Scientist: The target is a general stress protein from Bacillales, possibly just one domain of it: MSSESLKERIAEVLKLNRIGVLSTIKDNRPYARYMTFHHEGFTLFTPTVEDTHKVEDIEDNPYVHILLGYEERERGEAFIEVEAEAETATNPDDRKKAWSEKVAEKYSGPEDERFIVLVCRPSVIRYRNDDEPESAEEIHL

The starting design is a 74-residue minibinder: SYRAYVATFPNFDAAVAEIRKFPPGDEIRRALIRALALVSADRDASSAQLEELLRLAEEAGDPGTVQILRDLLQ

Modelled complex:
Amino acid sequence: MSSESLKERIAEVLKLNRIGVLSTIKDNRPYARYMTFHHEGFTLFTPTVEDTHKVEDIEDNPYVHILLGYEERERGEAFIEVEAEAETATNPDDRKKAWSEKVAEKYSGPEDERFIVLVCRPSVIRYRNDDEPESAEEIHL
Amino acid sequence: SYRAYVATFPNFDAAVAEIRKFPPGDEIRRALIRALALVSADRDASSAQLEELLRLAEEAGDPGTVQILRDLLQ
């Protein structure tokens, strides 16, 4: 598969799926939870609750993994594995990218200082398809 | 697929009504609840809708779907 065709397939997974599993590291141990992800290009944005362990863990160790797309074992469904570095969004434009009607229930706007967004910048994205579980294609960013 | 099926309903309440046609504990009912949770999250569901799905998943005895919904509600 060409690099451009692979990027298009990865982009399609991002377009069709918002739920992923974010894995973080605390004291050399992995922790994981489901999160809602938004994207711009290959950069991922996820709202998180203030004072969560996730924010402290990322400040101590920014390396994260995101599994996104594949929720049921149906033939032909694709998912991605994302190796990334995460940080808390420091500007309003990045916070706006995770804004939604659900978060509007809790916060006055993207400028609300209680509204915390994690920005995940990938270094490697692997594209996987359940029909061919032994094959994987990846891009390096 | 169950995600494609639940996506065809005109709104959340219609999809829940379809789910309720199946007996509690039914394998299809659990699959529909999970599919609706995924589709609803993709469609920016309200907290109230996710909470109703959480109650349905608890009644159906589906701890995997319960965990998804609890994580999304945080």

How does it sit?

Colleague: Every structure and outcome here is computed from modelled interfaces, not measured. From the binder's third helix, Leu38 and Ala41 rest on target Ile19, and Asp42 hydrogen-bonds to the backbone of target Arg18. From its fifth, Ile68, Asp71 and Leu72 cover the target strand running from Arg33 to Met35. Binder Asp44 and Ser47 meet the target between Ser100 and Glu105, while binder Ser1 touches target Glu74.

Scientist: The opening round pairs S1L with D44T. Does that help or hurt binding?

Colleague: It hurts, by prediction. In the starting design, besides the Ser1 contact, binder loop residue Asp44 hydrogen-bonds to target Ser100 and the backbone of Glu101 and Lys102. The variant has no reliable placement on the target, so I can't describe new contacts or divide the blame.

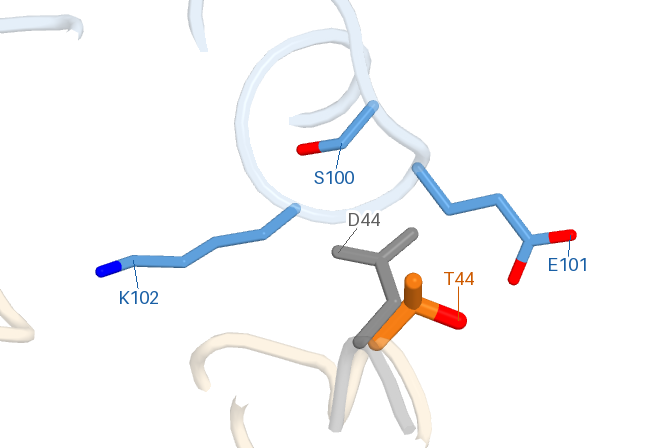
D44T beside target Ser100, Glu101 and Lys102, with the old side chain gray, the new one orange and target residues blue. These views use one predicted model apiece and draw its polar contacts as dashes; the text goes by what most predictions agree on, which may be fewer bonds.

Scientist: Suppose I claim that I68W binds about as well as the starting design. True or false?

Colleague: False; predicted binding is worse. Binder Ile68 lies against target Tyr34, but with tryptophan the complex doesn't settle into a convincing arrangement. The large, rigid rings may be hard to fit there.

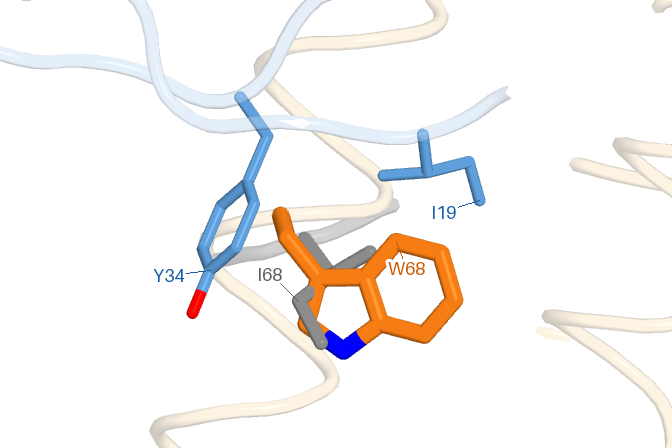
I68W with target Ile19 and Tyr34.

Scientist: Would L38R together with Q74V cost some binding?

Colleague: Yes, a loss is predicted. Binder Leu38 nestles against target Ile19 and Glu71, whereas the terminal Gln74 only grazes the target. The variant's position is uncertain. Putting a charge beside nonpolar Ile19 is a plausible cause, though neither swap is tested alone.

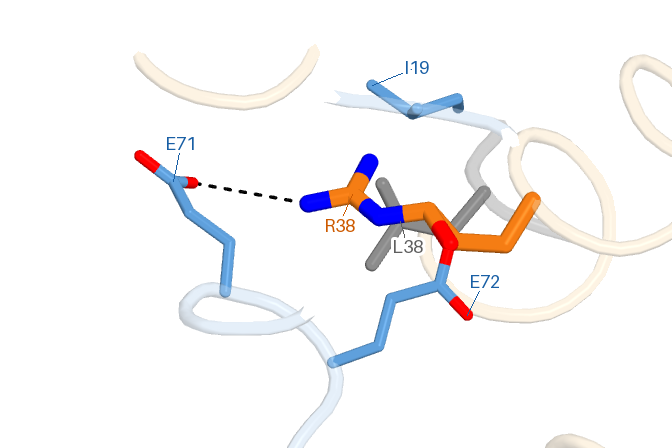
L38R with target Ile19, Glu71 and Glu72.

Scientist: Does D44T on its own help or hurt?

Colleague: It is predicted to hurt, again leaving no trustworthy binding arrangement, so this swap is enough to do damage without S1L. Threonine removes a negative charge close to target Glu101, but it probably can't reproduce aspartate's hydrogen bonds, which seem to outweigh that repulsion.

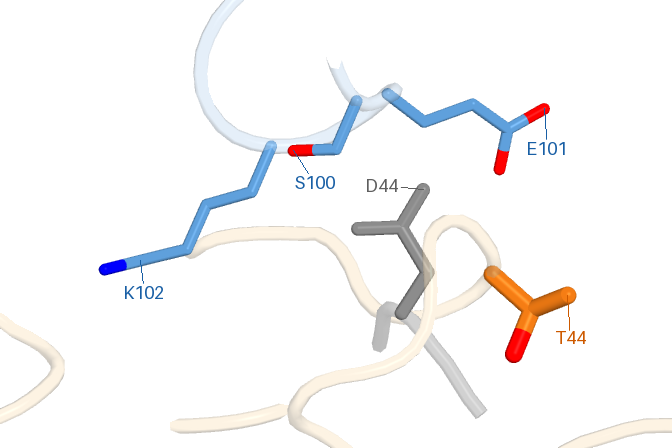
D44T with target Ser100, Glu101 and Lys102.

Scientist: Is a variant carrying S46P and I68E about equal to the starting design?

Colleague: No, it's expected to bind worse. Binder Ser46 only brushes target Glu105, and Ile68 covers target Tyr34; what their replacements touch is unclear. Proline could constrain the loop, or glutamate could be a poor partner for the aromatic ring. The round can't separate these.

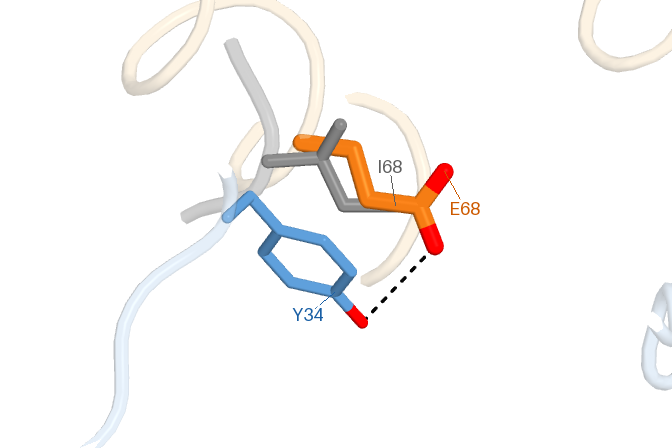
I68E with target Tyr34.

Scientist: True or false: I68M would sacrifice some binding.

Colleague: False; it brings a large predicted gain and becomes the current lead. Isoleucine lay against target Tyr34, while methionine spans both Tyr34 and Ile19. Binder Leu72 now also touches Tyr34, and binder Arg34 gains a hydrogen bond to that tyrosine and a salt bridge with target Glu71. I infer that a slender, flexible, nonpolar chain suits this patch better than branched isoleucine, bulky tryptophan or charged glutamate.

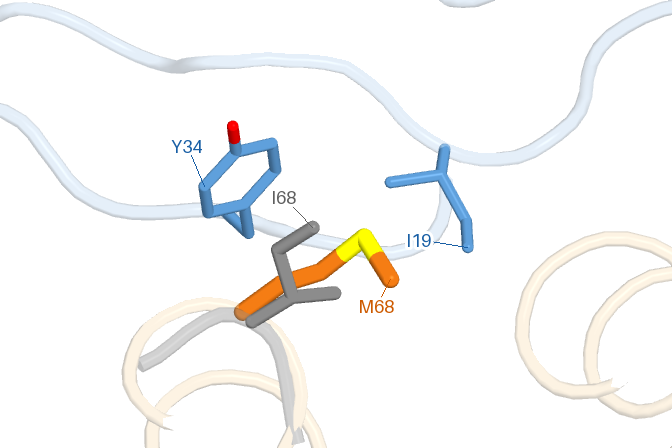
I68M with target Ile19 and Tyr34.

Scientist: On that background, do I28L and D42N help or hurt?

Colleague: They help in the prediction, and both carry forward. Binder position 28 makes no lasting target contact with either residue. Asp42 hydrogen-bonded to the backbone of target Arg18, and Asn42 bonds to that of Leu16 too. An amide can donate hydrogen bonds as well as accept them, which may suit exposed backbone, but the credit belongs to the pair.

Elsewhere, binder Arg3 trades target Asn17 for the backbone of Glu72, and binder Arg34 and Gln74 lose their hydrogen bonds to target Tyr34 and Lys106, respectively.

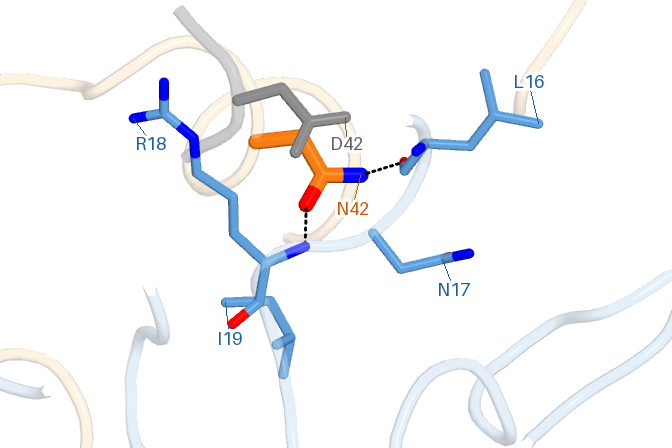
D42N with target Leu16, Asn17, Arg18 and Ile19.

Scientist: My claim is that D71S and the current lead bind about equally. Is that true?

Colleague: It's false; the modelled binding is far worse. Binder Asp71 presses against target Arg33 and Tyr34 and hydrogen-bonds to the tyrosine's backbone. Serine keeps only the packing on Tyr34, and binder Leu72 slips off that residue. New contacts form elsewhere, including binder Met68 with target Ile19, but apparently can't replace the carboxylate's hold on the strand.

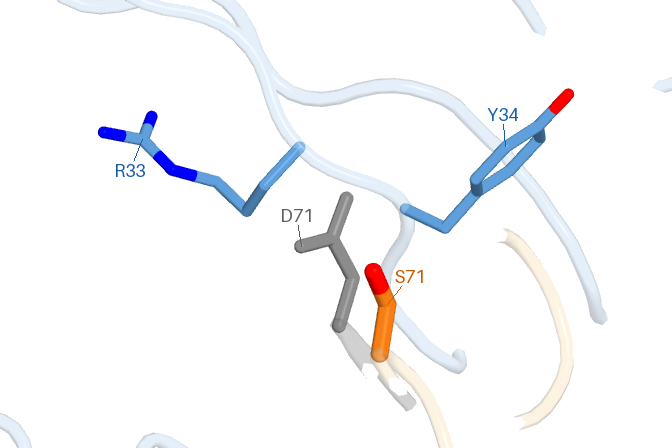
D71S with target Arg33 and Tyr34.

Scientist: Would L32R give up any binding?

Colleague: No, it's predicted to gain, and it joins the current lead. Neither leucine nor arginine at this third-helix position consistently touches the target. Binder Arg3 stops leaning on target Glu72 and forms a backbone hydrogen bond to Glu74. Extra positive charge might suit such an acidic target, but the contacts don't really explain the gain.

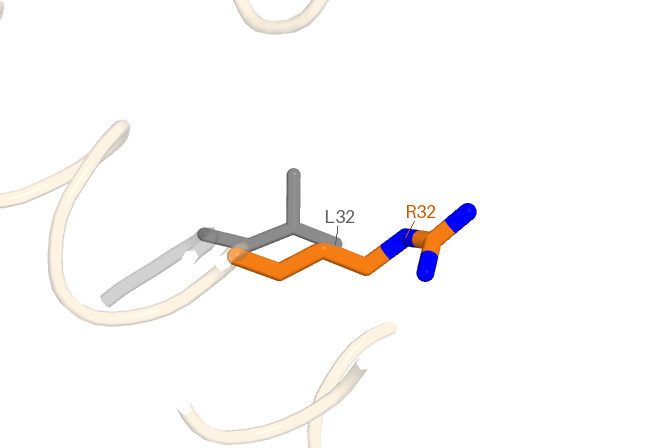
L32R, with no target residue close enough to be drawn.

Scientist: Which way does R34N move binding?

Colleague: Sharply down, according to the prediction. Binder Arg34 forms a salt bridge from the third helix to Glu71, in an acidic target loop. Asparagine is shorter and neutral, and keeps no stable contact. Both reach and charge probably matter here.

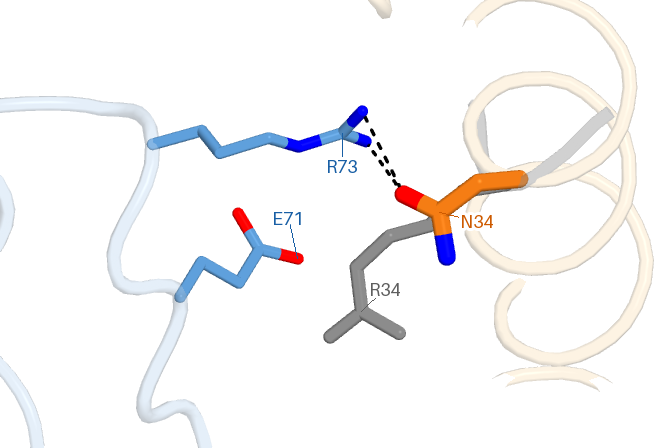
R34N with target Glu71 and Arg73.

Scientist: True or false: Q49E binds about as well as the current lead.

Colleague: True; the two are predicted to be about equal, and the swap isn't kept. Position 49, in the binder's fourth helix, has no regular target partner as glutamine or glutamate. Binder Arg3 loses its backbone hydrogen bond to target Glu74, with little apparent effect.

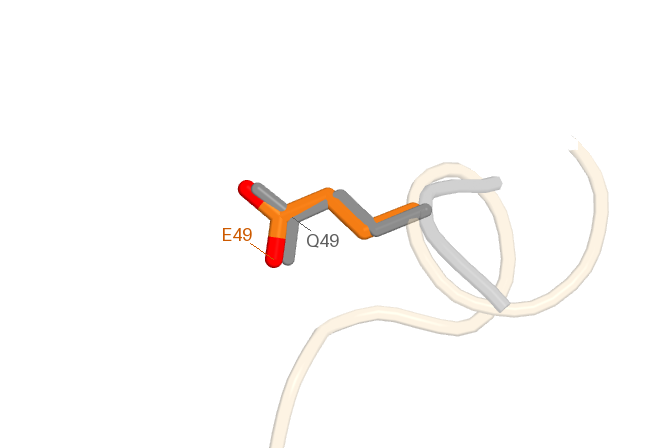
Q49E, with no target residue near enough to appear.

Scientist: Does combining Y2F and L72I cost binding?

Colleague: Yes, predicted binding falls. Binder Tyr2 makes a backbone hydrogen bond to target Glu74, which Phe2 lacks, and binder Arg3 loses its backbone bond and packing there too. Ile72 preserves leucine's contacts with target Tyr34, Met35 and Lys102 and adds Ile19, while binder Arg34 gains a salt bridge with target Glu72. That points suspicion at the binder's N-terminus without clearing L72I.

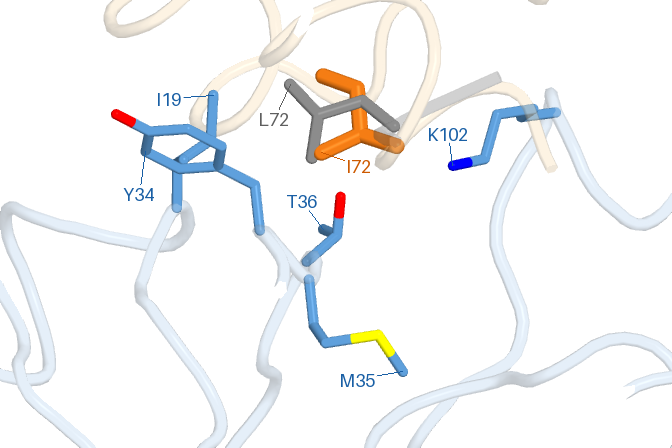
L72I with target Ile19, Tyr34, Met35, Thr36 and Lys102.

Scientist: Is D71A a help or a hindrance?

Colleague: A major hindrance, as modelled. Like serine, alanine still touches target Tyr34 but gives up the backbone hydrogen bond and the contact with Arg33. Binder Leu72 shifts from target Tyr34 to Ile19, and binder Arg3 moves from target Glu74 toward Leu16 and Asn17. A small side chain, polar or not, seems unable to do aspartate's job.

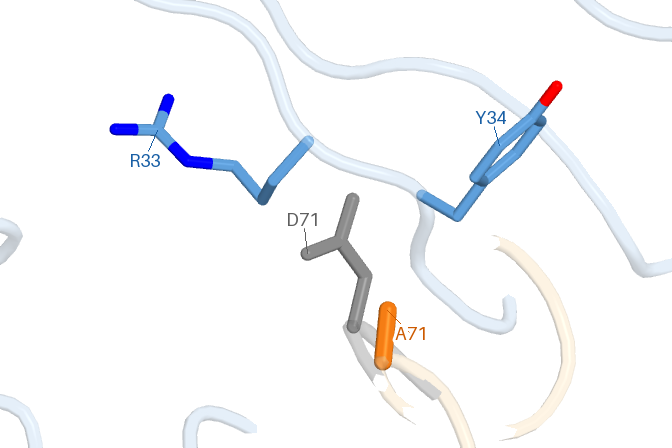
D71A with target Arg33 and Tyr34.

Scientist: Say D71V plus Q74Y matches the current lead. True or false?

Colleague: False; it's predicted to bind far worse, with no dependable placement. In the current lead, binder Asp71 grips the strand and Gln74 just skims target Val49 and Lys106. Valine's side chain can't hydrogen-bond, which fits the other losses at position 71, but the tyrosine's share is unknown.

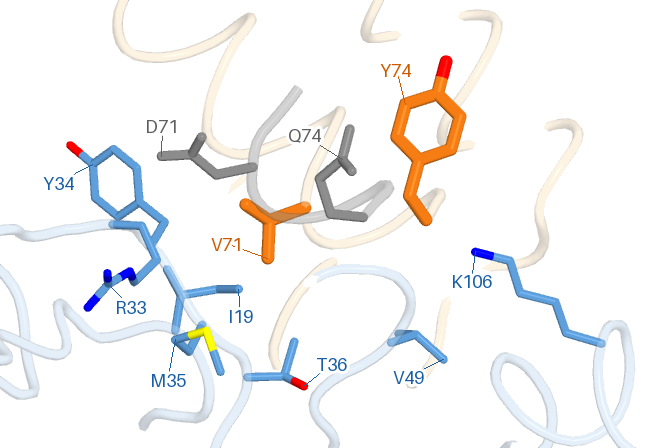
D71V and Q74Y with target Ile19, Arg33, Tyr34, Met35, Thr36, Val49 and Lys106.

Scientist: Would the binder pay for Y2W with some of its binding?

Colleague: Yes, the prediction is weaker binding. Tyrosine's backbone hydrogen bond to target Glu74 goes, and tryptophan makes only glancing contact with Glu72 and Glu74. Binder Arg3 loses its backbone bond and packing at Glu74, and binder Asn42 lets go of target Leu16. A new salt bridge from binder Arg34 to target Glu72 doesn't compensate. The different ring may displace the start of the first helix.

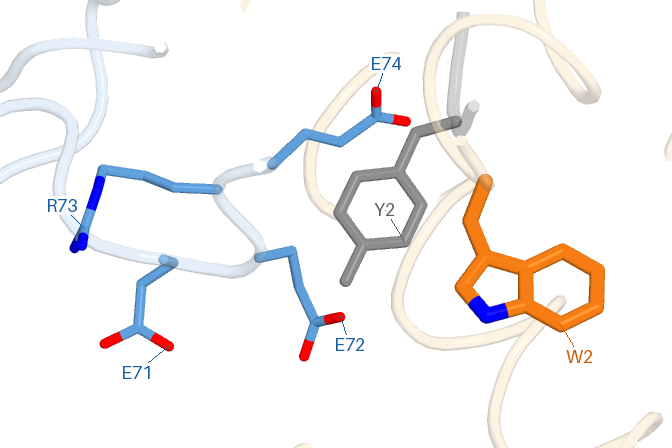
Y2W with target Glu71, Glu72, Arg73 and Glu74.

Scientist: And does Y2F alone help or hurt?

Colleague: It's expected to hurt. Phenylalanine only brushes target Glu74, and the hydrogen bond disappears, so the earlier pairing didn't need L72I to lose ground. That bond uses the binder's backbone, so the missing hydroxyl doesn't directly explain it. Tyrosine may position the backbone better than either of the other aromatics.

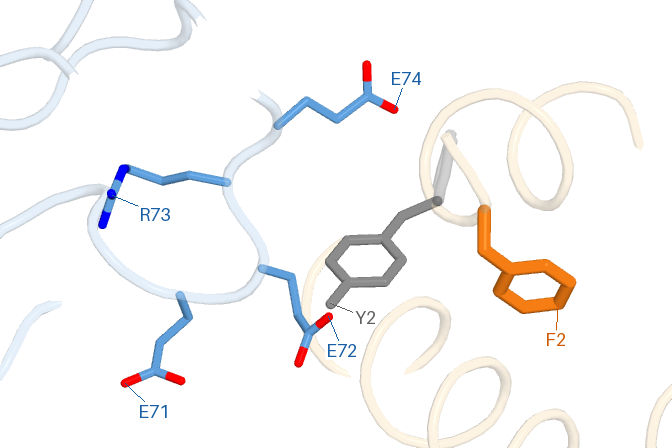
Y2F with target Glu71, Glu72, Arg73 and Glu74.

Scientist: Is it true that R34E binds about as well as the current lead?

Colleague: No, computed binding is much worse. Binder Arg34's salt bridge with target Glu71 is gone, and glutamate finds no lasting partner. Binder Asn42 shifts from target Leu16 toward Ile19, and binder Asp44 loses its bond to the backbone of target Glu101. Repulsion may contribute, but neutral asparagine also fares badly, so the lost salt bridge is the likelier common cause.

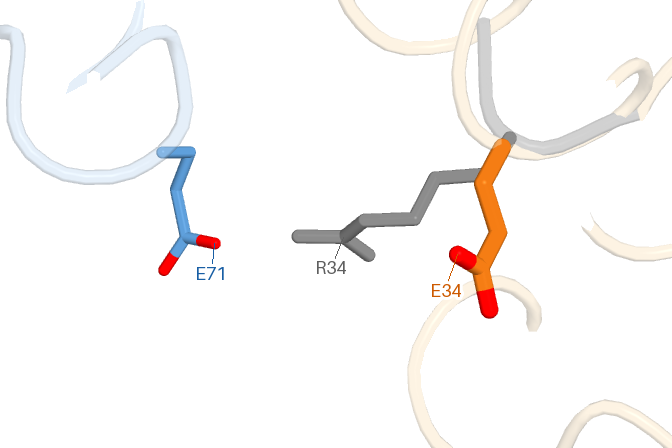
R34E with target Glu71.

Scientist: Which design comes out best overall?

Colleague: The one carrying I28L, L32R, D42N and I68M. It's predicted to bind far better than the start, and its modelled interface is well defined: SYRAYVATFPNFDAAVAEIRKFPPGDELRRARIRALALVSANRDASSAQLEELLRLAEEAGDPGTVQMLRDLLQ

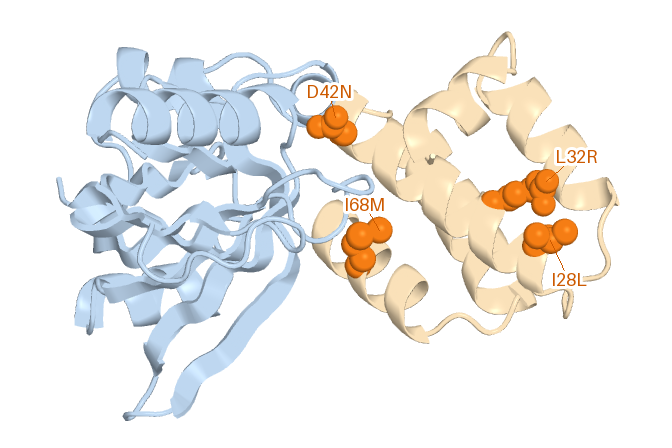
The whole final complex, target pale blue and binder pale orange, with side chains that differ from the start as orange spheres.

Scientist: So what does this target want from a binder?

Colleague: The predictions favor nonpolar cover for target Ile19, Tyr34 and Met35, supplied by binder Ala41, Leu72 and especially a flexible methionine at 68. They also favor specific polar anchors on the binder: aspartate at 71 for the backbone of target Tyr34, arginine at 34 for target Glu71, and aspartate at 44 for target Ser100 and its neighboring backbone. Tyrosine is preferred at binder position 2, where it and Arg3 engage target Glu74.

Binder Asn42, against the target's Leu16 and Arg18 backbone, is supported only together with Leu28. Binder Arg32 is favored for unclear reasons, and Leu38 looks worth keeping, though it changes only in a pair.

The predictions argue against tryptophan at binder position 68, threonine at 44, other aromatics at 2 and, most strongly, shrinking Asp71 or removing the positive charge of Arg34.